Designing a nanobody against the putative mRNA interferase YoeB

The target is the putative mRNA interferase YoeB from Bacteroidota: MEVIYSEKAQKDREFWKKSGNKAIMNKISALIEDIQLHPYEGLGKPEQLKHQLSGRWSRRINKEHRIIYKVTEENTIEILDILSLKGHYE

The starting nanobody, numbered sequentially along its chain: EVQLVESGGGVVQPGGSLRLSCVASRIIRDDDYYAWYRQTPGNQRDWLATIYDDDDPDYADSVKGRFTVSRDNAKNTVYLQMNSLRPEDTALYYCRDSNDSYWGQGTLVTVSS

The predicted pose of the binder on its target:
Amino acid sequence: MEVIYSEKAQKDREFWKKSGNKAIMNKISALIEDIQLHPYEGLGKPEQLKHQLSGRWSRRINKEHRIIYKVTEENTIEILDILSLKGHYE
Amino acid sequence: EVQLVESGGGVVQPGGSLRLSCVASRIIRDDDYYAWYRQTPGNQRDWLATIYDDDDPDYADSVKGRFTVSRDNAKNTVYLQMNSLRPEDTALYYCRDSNDSYWGQGTLVTVSS
Repeated sequence: MEVIYSEKAQKDREFWKKSGNKAIMNKISALIEDIQLHPYEGLGKPEQLKHQLSGRWSRRINKEHRIIYKVTEENTIEILDILSLKGHYE
Repeated sequence: EVQLVESGGGVVQPGGSLRLSCVASRIIRDDDYYAWYRQTPGNQRDWLATIYDDDDPDYADSVKGRFTVSRDNAKNTVYLQMNSLRPEDTALYYCRDSNDSYWGQGTLVTVSS
């Protein structure tokens, strides 16, 4: 599936890149690849978010941070947030 | 840098069981989670299961109820217990940790009568 990044996600990606944390950058890459192959199961505890979040999903980067994404009507993966904190999106 | 070594593969009959091991070269930390994958020739690697330090494991539908992941932090080892094996479980099996981007050589499981 094709992947697109929101404006927020582009900034988050740059934040992680500048942090110099190679382990987290590798994990983000692995999670995005896994989302492309099977957006609803796999690595990082796939979880559908509740309420009015329009079918948004999360994957765990670590204990503190999540990737937030959705599958669009065009079967595209939209990465919405790569800095989301645990407990701030439910 | 983490190195992961898979072992425990072999030849078994349908309905049989195997336990795979994945030994890590560093201490398993609370930020780490470990996943098992498998691959058949000409295909991409398929995710099977993930084990966390602070949550229940996840399983792919194809193995749920037959495979169980576990970890022994004292030995820096993750296990995959495979029960009720079927011919379609024949593959090269890999483990991967949450902070590492490389693949080892894997361990071969062959299920045939």

All structures and binding effects here are computed, not measured, and may be mistaken.

With the starting nanobody as the template, what do Y52R, D53R and D56K do in CDR2?

Result: The variant comes out far behind in the prediction, with no reliable pose. In the template, Y52 hydrogen-bonds to the backbone of target G44 and K45, D53 forms salt bridges with target R60 and K63, and D56 hydrogen-bonds to K45 through its backbone. Positive side chains probably repel this basic patch.

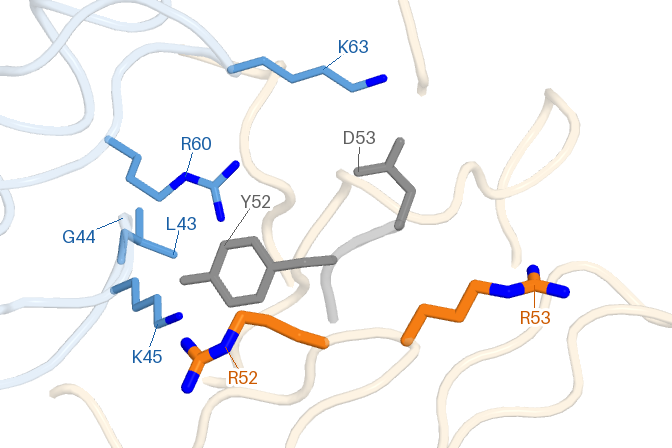
Y52R and D53R near target K45, R60 and K63, with old side chains gray, new ones orange and target residues blue. Each close-up shows one of several predicted models, with close polar atoms joined by dashes; a bond that most other predictions lack is treated as absent in the text.

What about Y33W in CDR1 together with D53E?

Result: The pair is predicted to be damaging. Y33 lay against target L43 and G44 and hydrogen-bonded to the R60 backbone, whereas W33 rests on G44, R60 and I61. E53 only grazes target K63, and binder D54 and D55 also lose salt bridges. Weaker charge pairing may outweigh the larger ring.

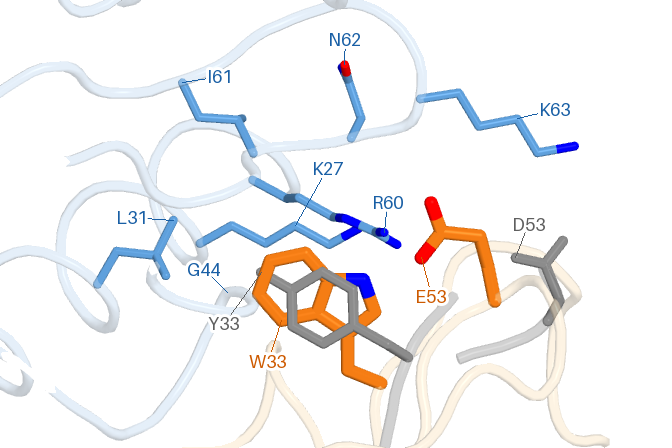
Y33W and D53E near target G44, R60, I61 and K63.

How does the template respond to D30Q in CDR1, D53P, and S98E in CDR3?

Result: It falls far behind in the prediction, and no dependable pose emerges. D30 hardly reached target K63, while S98 lay against target K27. Proline cannot keep D53's salt bridges and may distort the loop.

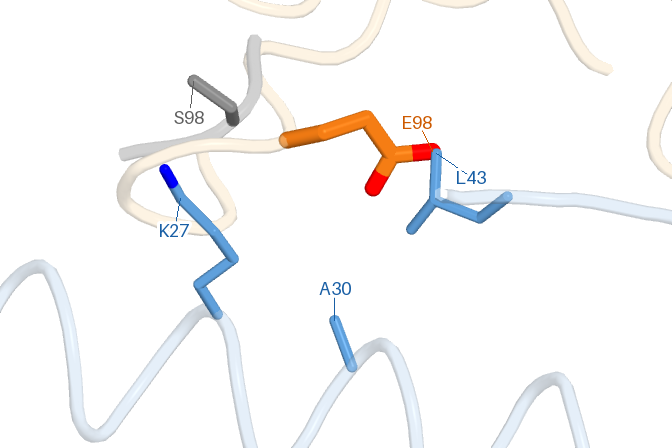
S98E near target K27, A30 and L43.

What happens with D30W, Y52Q and D53Q?

Result: Heavy damage is predicted, again without a settled pose. Glutamine offers neither Y52's ring against target G44 and K45 nor D53's charge for R60 and K63, so polarity alone may be insufficient.

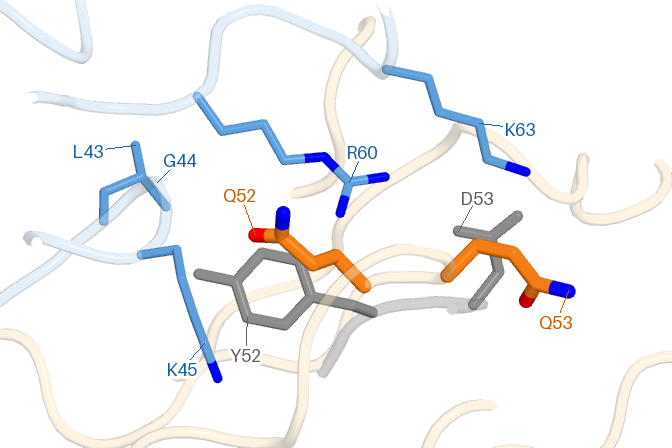
Y52Q and D53Q near target G44, K45, R60 and K63.

How do Y33R, S98P and N99V fare?

Result: They come out far behind, and the prediction cannot place the binder with confidence. Arginine brings positive charge near target R60, while proline and valine replace polar residues that touched target K27. Any of these could be responsible.

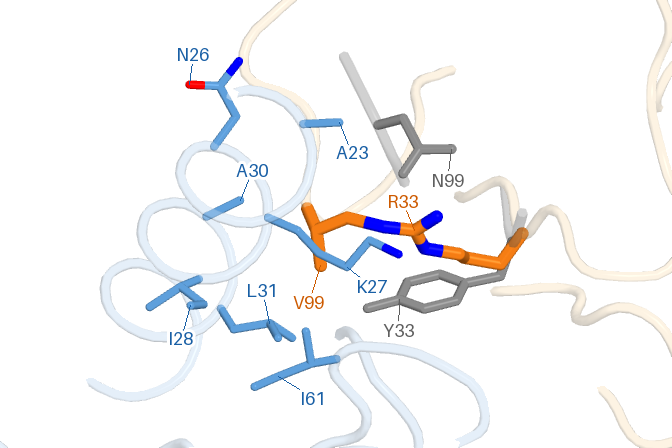
Y33R and N99V near target K27, L31 and I61.

What follows from D53E, S98I and N99D?

Result: This combination is predicted to be advantageous. I98 shifts from target K27 to the hydrophobic L43, and D99 adds a salt bridge to the K27 contact that N99 made. E53 keeps the bridge to target R60 but now only packs against K63. The hydrophobic contact and new charge pair plausibly help, though neither is tested alone. All three mutations enter the template.

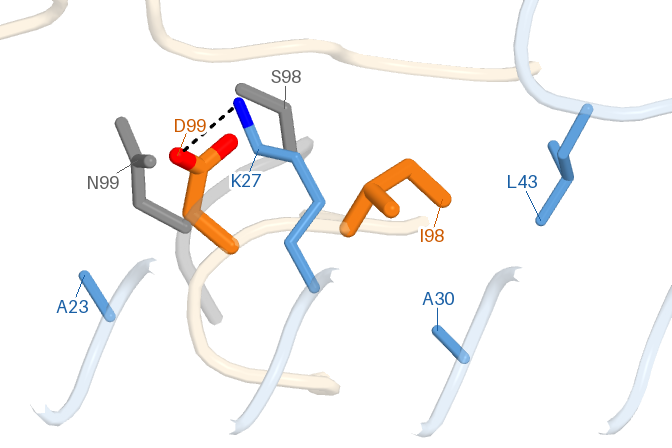
N99D and S98I near target K27 and L43.

What do Y33E and A35V do in CDR1?

Result: The prediction puts them far behind. In this template Y33 spreads over target K27, R60, I61 and N62, while E33 offers only a salt bridge to K27. V35 reaches target L43 better than alanine did, but binder E53 loses its bridge to R60. The gains apparently cannot replace the ring.

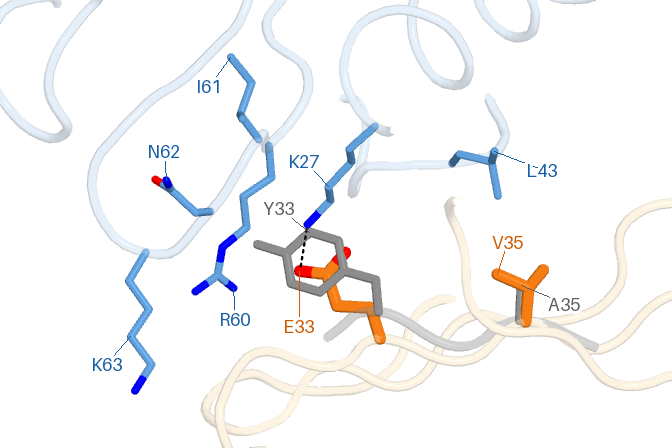
Y33E and A35V near target K27, L43, R60 and I61.

And R96S with D100K in CDR3?

Result: They come out behind in the prediction. R96 skimmed target A30, E33 and L43, and serine makes no lasting contact. D100 brushed target N26, whereas K100 rests on A30. Both original contacts were faint, so the cause is unclear.

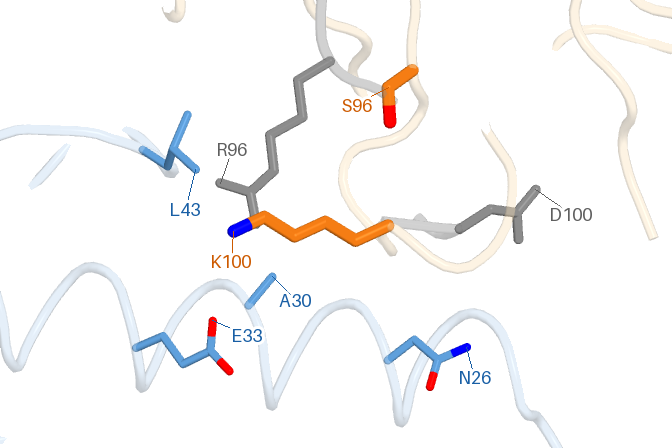
D100K and R96S near target N26, A30, E33 and L43.

What does D100S do alone?

Result: It is predicted to be damaging. Serine grazes target N26 just as aspartate did, so the local contact explains little. Binder D99 loses packing against target K27, suggesting an indirect effect on the loop.

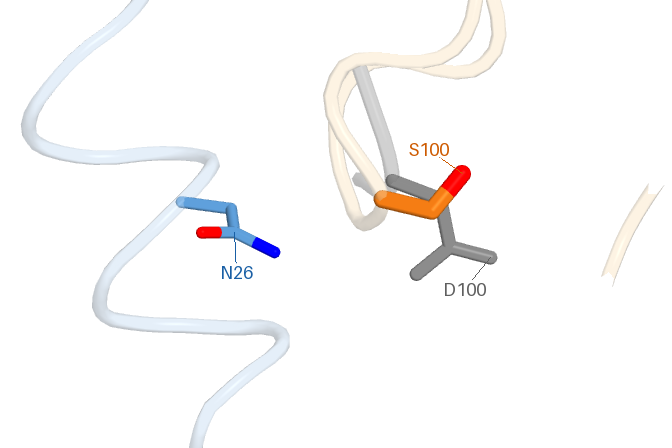
D100S near target N26.

What comes of Y33R, I98N and S101K?

Result: The variant lands far behind in the prediction, lacking a credible pose. It gives up Y33's ring and I98's hydrophobic contact with target L43, while S101 had only skirted target N26 and A30. The added positive charges probably sit poorly near target K27.

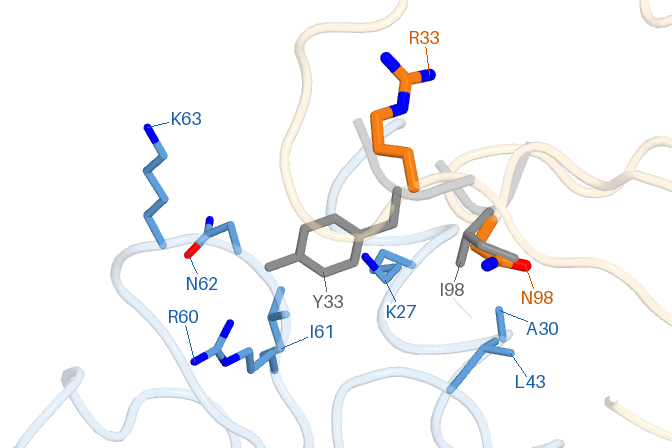
Y33R and I98N near target K27, L43 and R60.

How do D31E in CDR1, E53F and R96Y compare with the template?

Result: Together they are predicted to be damaging. E31 keeps its backbone hydrogen bond to target K27 but loses D31's bond to the K63 backbone. F53 lies against target R60, N62 and K63, and Y96 reaches L43. The extra packing seems not to repay the lost bond and E53's salt bridge to R60.

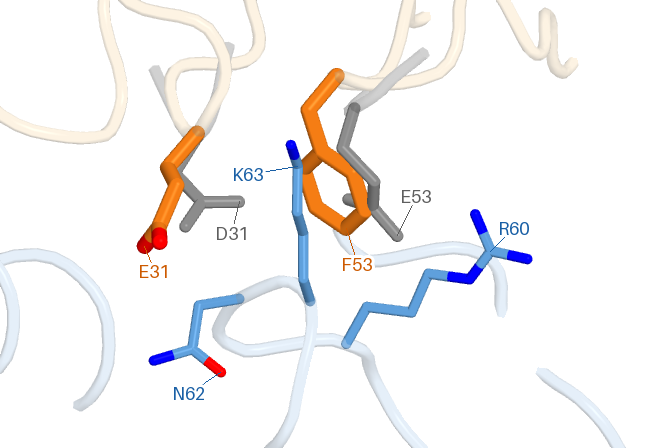
E53F and D31E near target R60, N62 and K63.

What is the effect of Y52R, D56V and D99T?

Result: Severe damage is predicted, with no trustworthy pose. The template's D56 forms salt bridges with target K45 and R60, and D99 with K27. Removing both acids while replacing Y52's ring with a positive charge probably spoils the electrostatic match.

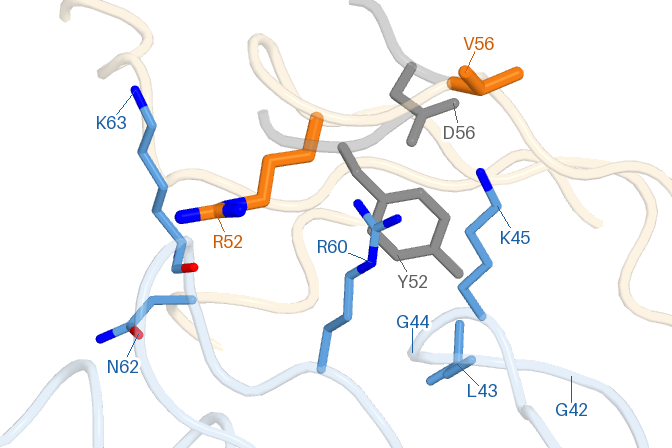
Y52R and D56V near target G44, K45 and R60.

Where do D31L, E53Y and D99H leave the design?

Result: Far behind in the prediction. L31 retains only the backbone bond to target K27. Y53 hydrogen-bonds to the backbone of target N62 and K63, and H99 to K27, but their predecessors' salt bridges are gone. Neutral hydrogen bonds appear to be poor substitutes for acids here.

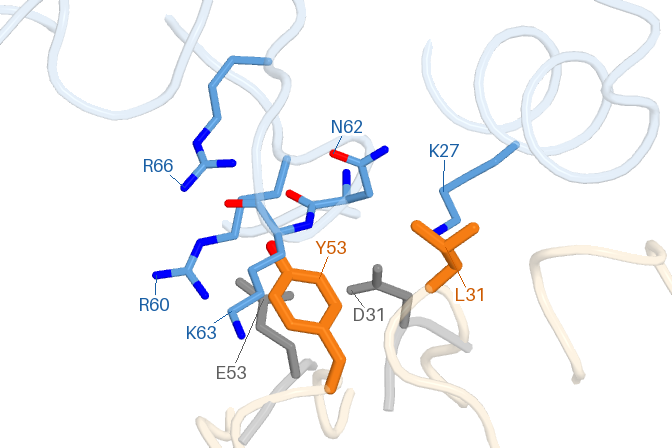
E53Y and D31L near target K27, R60, N62 and K63.

What about Y33Q, D99E and D100T?

Result: These are predicted to be very damaging. E99 preserves the salt bridge to target K27, and T100 stays marginal at N26. Q33, however, only brushes the surface that tyrosine covered, and binder D31 loses its hydrogen bonds. The missing ring is a likely cause, although changing D100 may contribute.

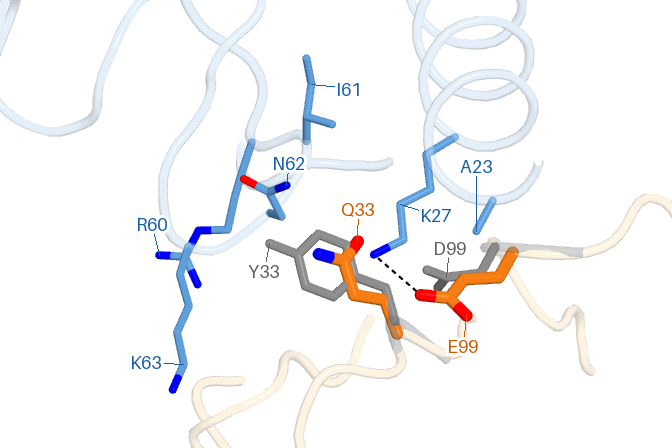
Y33Q and D99E near target K27, R60, I61 and N62.

What does Y33W do by itself?

Result: It comes out ahead in the prediction and joins the template. Tryptophan gives up tyrosine's hydrogen bond to the target N62 backbone, but keeps K27, R60 and I61 and extends to L31 and L43. Binder T50 also meets L43, and R96 gains a salt bridge to target E33. The larger ring probably fills this hydrophobic patch better. The earlier Y33W and D53E variant lacked I98 and D99, so the benefit may depend on CDR3.

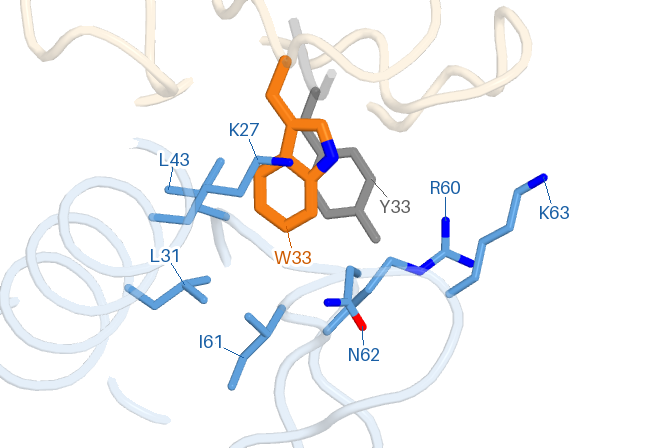
Y33W near target K27, L31, L43, R60 and I61.

How do W33F and D99G fare?

Result: The prediction places them far behind. F33 touches target R60, I61 and N62 but misses K27, L31 and L43. Glycine loses D99's salt bridge to target K27 and its backbone bond to N26. Both mutations thin the interface, so either could account for the drop.

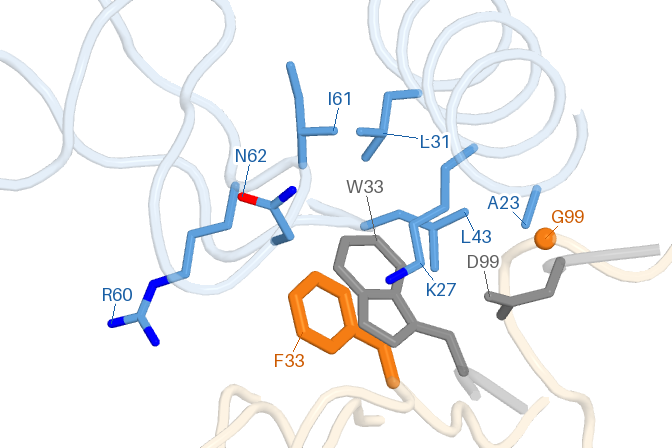
W33F and D99G near target K27, L31, L43 and I61.

What happens with Y34F in CDR1 and D58G in CDR2?

Result: The pair is predicted to be advantageous, and both enter the template. Position 34 makes no sustained target contact either way, and G58 largely gives up D58's packing against target K45. Binder P57 gains a backbone hydrogen bond to K45, and I98 now packs against target A30. Glycine may let the loop settle closer, but the two effects cannot be separated.

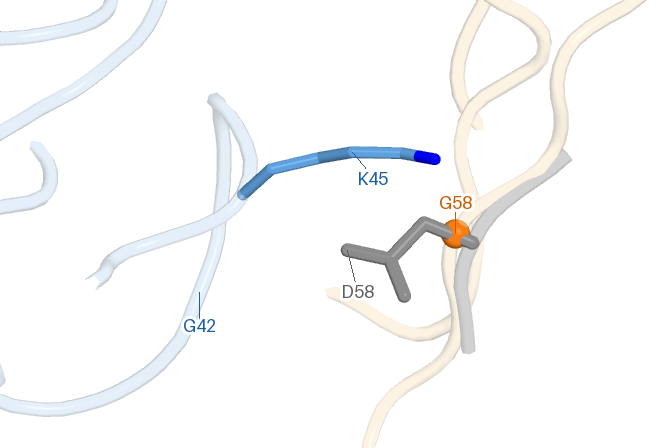
D58G near target G42 and K45.

What does Y52F do?

Result: It comes out far behind in the prediction. The ring still lies against target G44 and K45, but without the hydroxyl, the hydrogen bond to the G44 backbone disappears. Binder W33 also loses target L43, and E53 its bridge to R60. The hydroxyl seems to hold the wider interface in position.

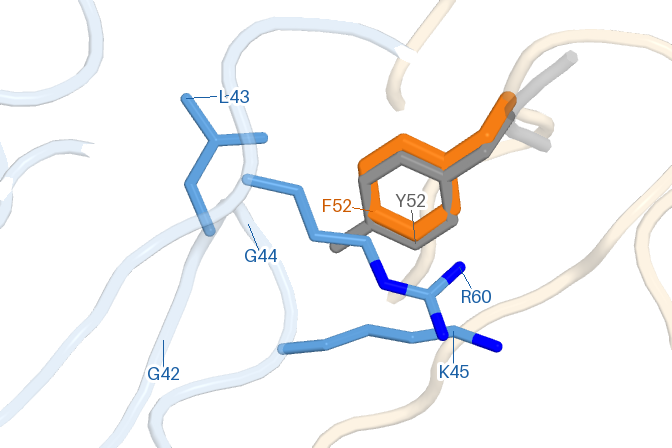
Y52F near target G44, K45 and R60.

The best design carries Y33W, Y34F, D53E, D58G, S98I and N99D, and comes out far ahead of the start in the prediction: EVQLVESGGGVVQPGGSLRLSCVASRIIRDDDWFAWYRQTPGNQRDWLATIYEDDDPGYADSVKGRFTVSRDNAKNTVYLQMNSLRPEDTALYYCRDIDDSYWGQGTLVTVSS

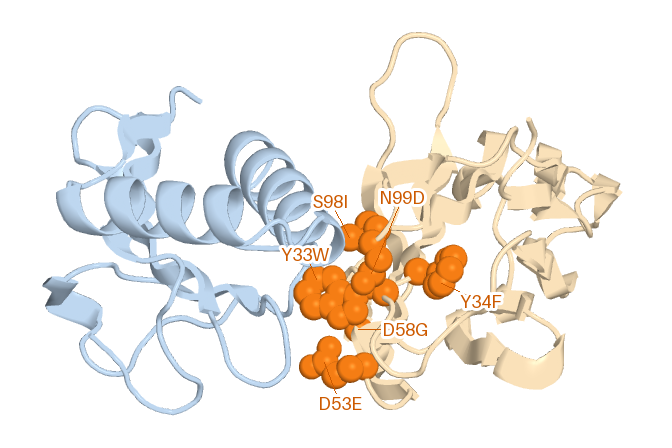
The final complex, with the target pale blue, the binder pale orange and side chains that differ from the start as orange spheres.

Against this target, the predictions favor a hydrophobic center bordered by acids. Binder position 33 suits tryptophan, covering target L31, L43 and I61, with I98 nearby against target K27 and A30. Position 52 calls for tyrosine, whose hydroxyl reaches the target G44 backbone. Binder E53, D54, D56 and D99 pair with the target's basic R60, K63, K45 and K27, while binder R96 meets target E33. Keeping D100 is also favored despite its faint contact, and F34 and G58 are supported as a pair.

The predictions argue against removing the hydroxyl at 52 and, on evidence from combined mutations, against smaller or charged residues at 33, neutral replacements for the paired acids, and positive charges facing the target's lysines and arginines.